The target was an OmpA family protein from Gammaproteobacteria: LKTEGQGQLSAIAGKLLSPPNIGKIIIAGHADQLGDPQSNMQVSKQRAQTIKTYLVGKGVPAELVDAVGEGSEKPLVKCDMQQPRAQLIQCLEPNRRVEIEVRALN

The starting binder was a nanobody, numbered sequentially like the target: EVQLVESGGGLVQPGGSLRLSCTASGMILNIKGMGWYRQAPGNQRELAATITSKGILNYADSVKGRFTISRDKNTVYLQMNSLKPEDTAVYYCHLSLREGPWIRFRYWGQGTQVTVSS

Predicted starting complex, target first:
Amino acid sequence: LKTEGQGQLSAIAGKLLSPPNIGKIIIAGHADQLGDPQSNMQVSKQRAQTIKTYLVGKGVPAELVDAVGEGSEKPLVKCDMQQPRAQLIQCLEPNRRVEIEVRALN
Amino acid sequence: EVQLVESGGGLVQPGGSLRLSCTASGMILNIKGMGWYRQAPGNQRELAATITSKGILNYADSVKGRFTISRDKNTVYLQMNSLKPEDTAVYYCHLSLREGPWIRFRYWGQGTQVTVSS
């Protein structure tokens, strides 16, 4: 993890530890559509697992946290794949993300 | 600390109306969207209606024309008119936040039951 990423993750851990009624946390990694689908799945899973490991190390109960990879299967934005590569890379950037779902206790 | 407080569910006859509300409390910055998803027994949770921070509305096809979503600051409302038995579900308040450039939080409330039956 880079120093900037650790600062963001530490703030996230604080938010996740504060609410008294958290029931489940699902960390879903996402990749953009560039590259091989199998590689995208592995990268997305590794990003999610890295974040889980960090949050658990900060005190988030491991049994509440699942890490999954979604590869490039759930894009946030759709881009014209025929546009020039530099513009395509910028258009696809929002798809490279991690989503953290926080569900309340039932 | 982010908390979602839902209200407004209940039992109603077909053709009736309900209004759901959900307030997001705590120090909440960078709200990207709020709304409602619903889950009927045996089904996956599905979008019912959402509103983004820029005011963009999104409705499931099955509720268009009958449901109206609106937002006032940290509170989102869902006006549900002309209710049908197939609208029976647990309705979950949904909140999207952005933390930094690449992390998105999605918070879910505990749900409120809506039952449409004679």

The site spanned a target strand, R97 to A104, and the neighboring helix bearing Q8, I12, K15 and L16. Binder residues 102 to 108, mostly CDR3, paired with that strand through backbone hydrogen bonds, while the binder's E99 formed a salt bridge with target K15. Every structure and effect here came from computational comparison, not measurement.

Under G100S/W102T/R106S, our first step, predicted affinity went down. In the starting design, W102 had packed against target I51 and V98, and R106 had paired with target E101. The variant had no reliable pose, so the cause stayed open.

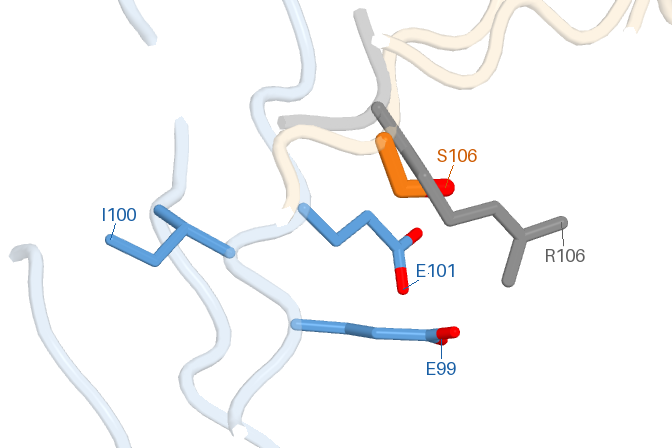
R106S near target E99, I100 and E101, with the old side chain gray, the new orange and the target blue. The close-ups each come from a single predicted structure, whose polar contacts are dashed; the text counts only contacts that most of the models share.

Predicted binding after W102T/F105M/R106H was stronger, making this the current lead. T102 gave up tryptophan's packing but kept the backbone bond to target V98. M105 still touched target I12 and I100, though not V102. H106 traded the salt bridge with target E101 for packing and a hydrogen bond at target E99. That bond may have helped, but no mutation was isolated.

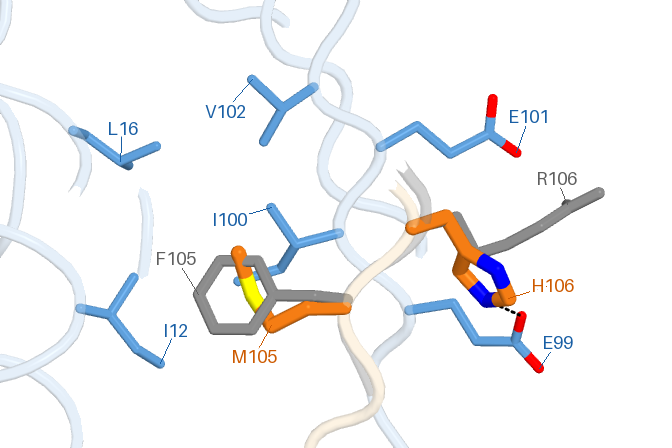
R106H and F105M near target I12, E99, I100 and E101.

Between the current lead and E99Y/G100S/T102S/H106S, the model preferred the lead. The pose shifted, Y99 packed against the target helix without a salt bridge to K15, and S106 kept only backbone bonds. Losing those polar side-chain contacts plausibly contributed.

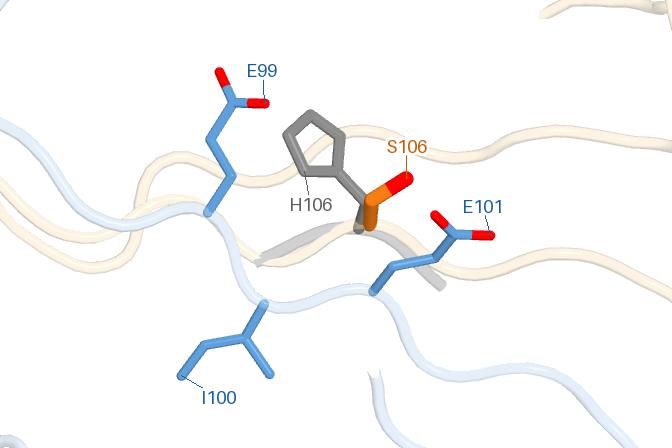
H106S near target E99, I100 and E101.

For E99W/G100L/I103M, the affinity forecast was sharply down, with no dependable pose. The mutations removed the charge facing target K15, added bulk near Q8, and replaced the isoleucine against target I12 and I100. Any could have mattered.

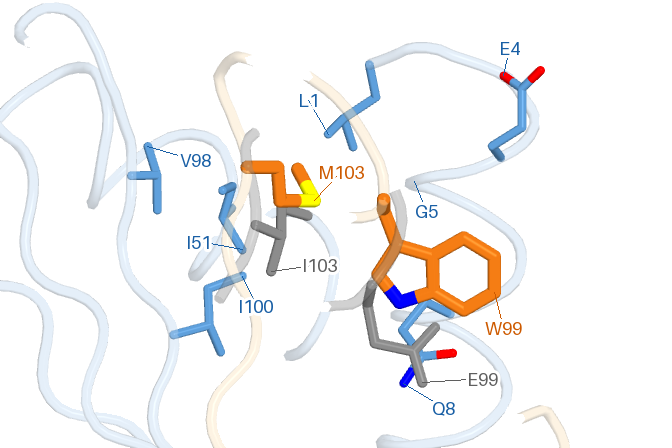
I103M and E99W near target Q8, I51, V98 and I100.

Swapped into the current lead, M105Y impaired predicted binding. Methionine had sat against target I12 and I100; in a different pose, tyrosine met Q8 and L9 and hydrogen-bonded to L9's backbone. Since phenylalanine had fitted here, the hydroxyl may have been what suited this greasy spot poorly.

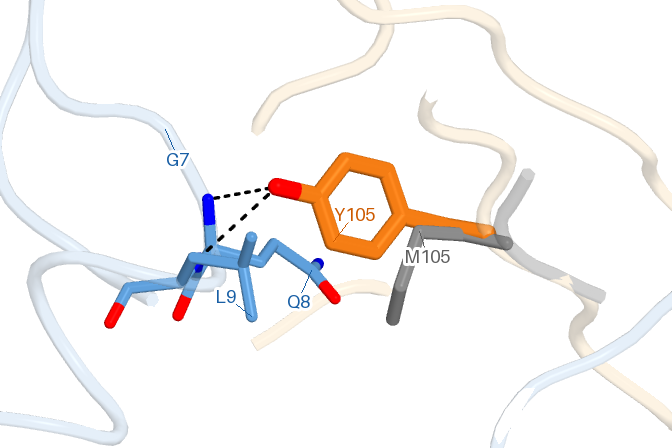
M105Y near target Q8 and L9, with the old binder laid onto the new pose.

Under Y107W, predicted affinity rose greatly, and we carried it forward. Tyrosine had packed against target V102; tryptophan also reached K15. Its larger ring probably bridged strand and helix by covering the lysine's hydrocarbon stem. Binder R45 also no longer sat near the like-charged target R103.

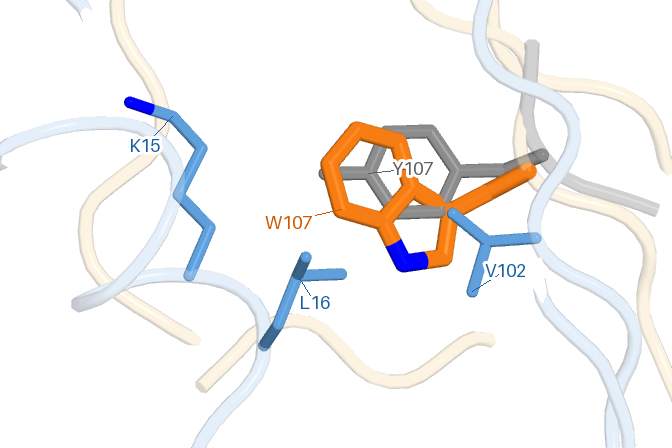
Y107W near target K15, L16 and V102.

Modelled binding after L97I/E99R/P101V/T102S was far weaker, and no trustworthy pose emerged. The binder's L97 and E99 had both contacted target K15. Arginine there might have repelled the lysine, though the other mutations could also have been responsible.

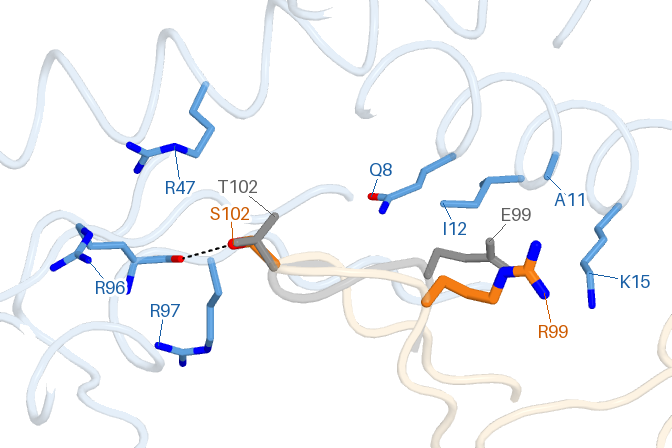
E99R and T102S near target I12, K15, R47 and R97.

Between the current lead and G100S, the prediction favored neither. Glycine had only grazed target Q8, whereas serine packed against it, and binder W107 picked up target L16. These additions apparently counted for little, and the lead stayed.

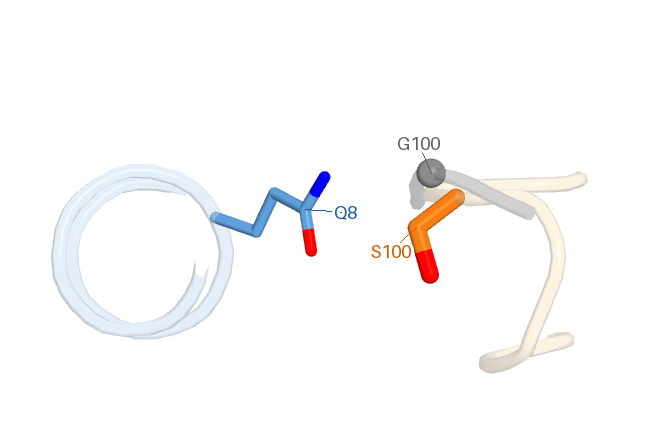
G100S beside target Q8.

For K32I/G33S/G100S, the affinity forecast was essentially flat. The CDR1 positions, 32 and 33, had no stable target contact before or after, and S100 merely brushed Q8. Binder M105 gained target L16 while W108 lost a backbone bond to target A104. We kept the lead.

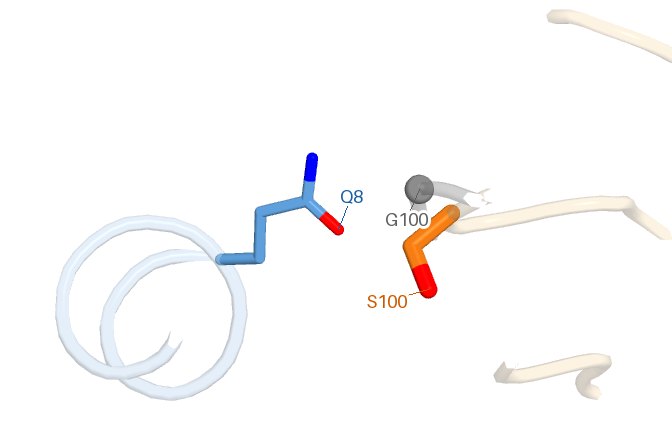
G100S, from the K32I/G33S/G100S variant, beside target Q8.

Introducing L29F/K32I/L97M/G100S boosted predicted binding, and this became the current lead. Positions 29 and 32 still made no lasting contact, M97 touched target K15 less than leucine had, and S100 packed against Q8. Elsewhere, binder E99 packed against K15, and M105 and W107 against L16. Similar contacts had appeared without benefit, so they did not fully explain the gain.

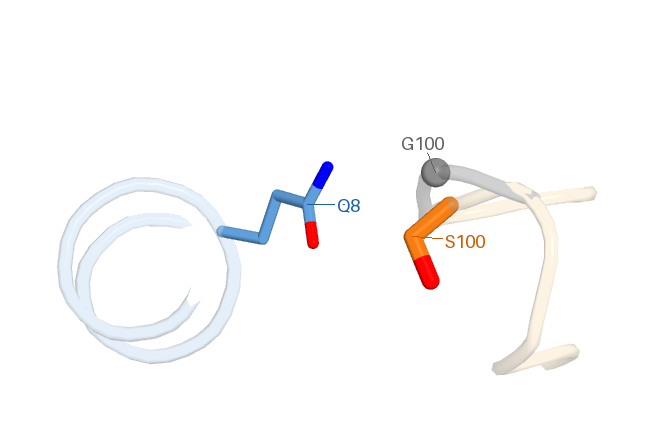
G100S, from the L29F/K32I/L97M/G100S variant, beside target Q8.

Under M97I/T102S/H106S/W107Y, predicted affinity fell steeply. S102 gained hydrogen bonds to target T3 and E4, but I97 had no stable contact, S106 lost target E99 and E101, and Y107 lost K15 and L16. Given the earlier effect of tryptophan alone, its removal likely contributed.

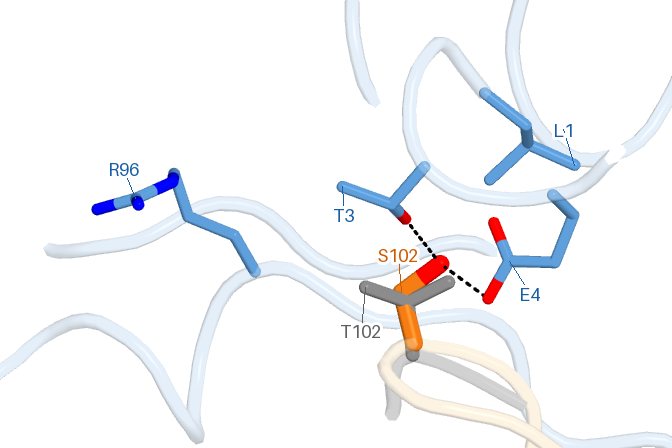
T102S near target L1, T3, E4 and R96.

Computed binding after P101G/T102I/R104Y/M105F was much weaker, without a credible pose. R104 had packed against target L76 and formed a salt bridge with target E99, which tyrosine could not do. Removing proline may also have loosened the loop.

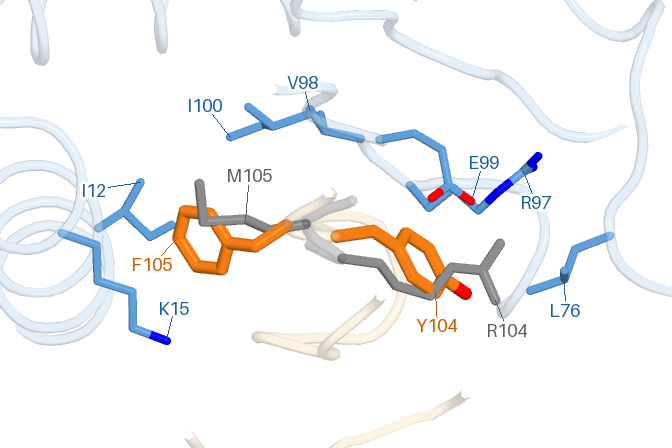
R104Y and M105F near target I12, L76, E99 and I100, with the variant laid onto the earlier pose.

The current lead and P101K came out about equal in predicted binding. Proline had scarcely touched target Q8, while lysine formed a salt bridge with target E93. Such peripheral pairs may barely repay the water they displace, and we left this one behind.

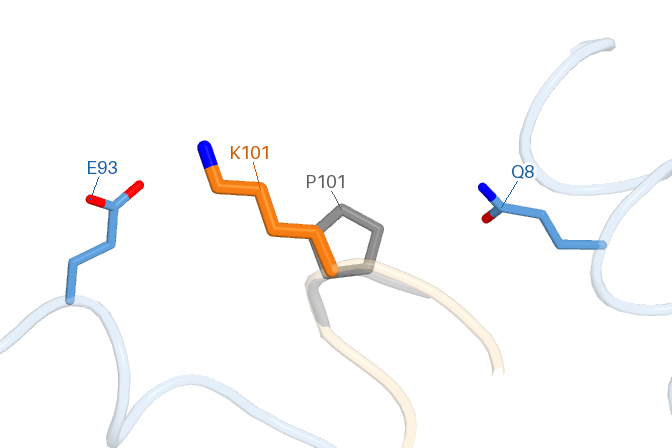
P101K near target Q8 and E93.

For T52S/T102D/H106S/W107Y, expected affinity dropped heavily. Position 52 remained without stable contact, and D102 gained a salt bridge with target R47. However, S106 lost its hold on target E99, and Y107 retained only V102. Again, a new polar contact apparently could not offset those losses.

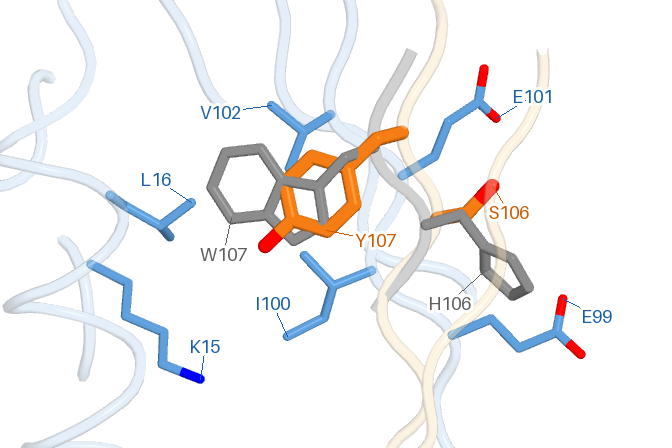
H106S and W107Y near target K15, L16, E99 and V102.

Swapping in I103T/R104Q/W107Y severely impaired predicted binding and left the pose uncertain. The mutations put a polar group where isoleucine had met target I12 and I100, removed the charge paired with target E99, and shrank the ring at 107. Their effects could not be separated.

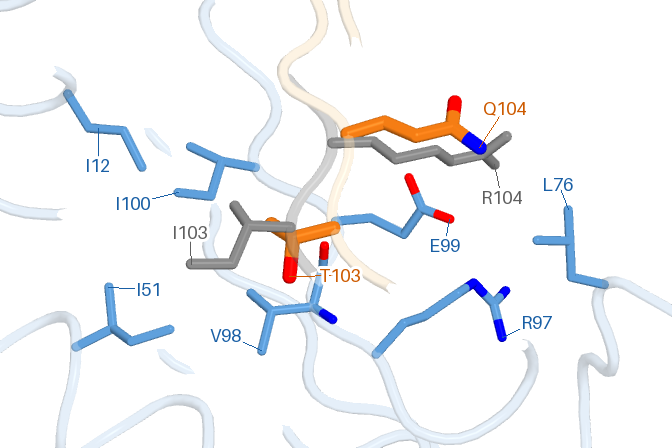
R104Q and I103T near target I12, L76, E99 and I100, with the variant laid onto the earlier pose.

Under M27Q/E99D/W107H, predicted affinity went far down, with no convincing pose. All the original residues had contacted target K15. Aspartate kept the charge but shortened its reach, while glutamine and histidine offered less nonpolar surface, so the lysine may have been poorly held.

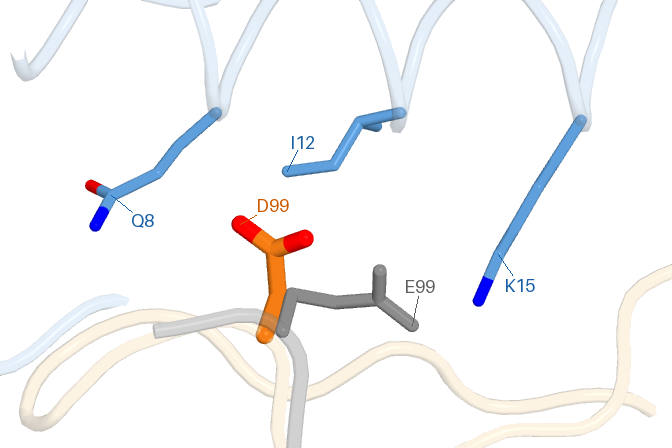
E99D near target Q8, I12 and K15, with the variant laid onto the earlier pose.

Predicted binding after M27L/M105I/W107V was far weaker. L27 still packed against target K15, but I105 lost L16, and V107 left K15 and L16 and only grazed V102. The binder's E99 also lost its salt bridge. Being hydrophobic was apparently insufficient without the length to reach across.

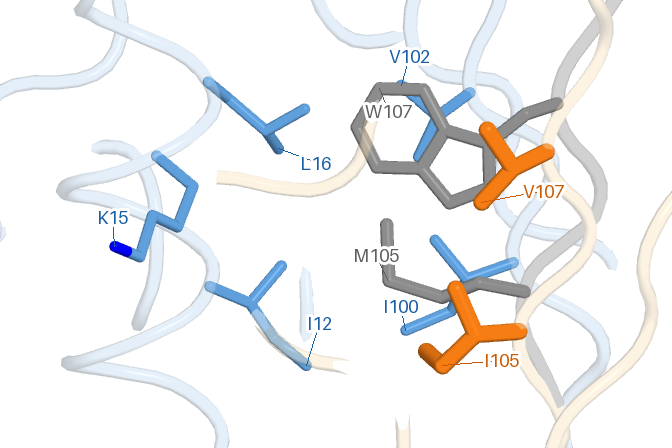
M105I and W107V near target I12, K15, L16 and V102.

The best design overall carried L29F/K32I/L97M/G100S/W102T/F105M/R106H/Y107W, and its predicted binding was far stronger than the start's, with a confidently modelled interface: EVQLVESGGGLVQPGGSLRLSCTASGMIFNIIGMGWYRQAPGNQRELAATITSKGILNYADSVKGRFTISRDKNTVYLQMNSLKPEDTAVYYCHLSMRESPTIRMHWWGQGTQVTVSS

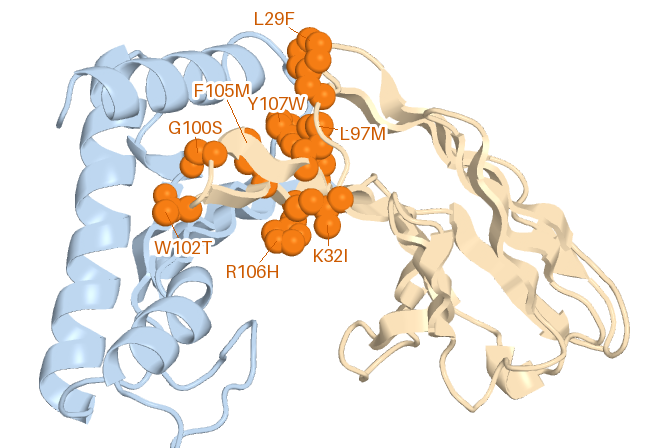
The final complex, with the target pale blue, the binder pale orange and side chains differing from the start as orange spheres.

What the predictions favored was a binder that paired its backbone with target V98, I100 and V102 while covering the adjacent helix. The clearest preference was tryptophan at binder 107, spanning target K15, L16 and V102. Beside it, nonpolar I103 and M105 covered target I12 and I100. Binder E99 supplied an acid for target K15, while R104 and H106 supplied a positive charge and a hydrogen bond for target E99, although those positions were only changed in combination.

The predictions argued against smaller residues at 107, tyrosine at 105, and combinations that put serine at 106 or replaced the binder's E99 or R104. Extra polar contacts at the rim, from positions 101 and 102, never accompanied a predicted gain.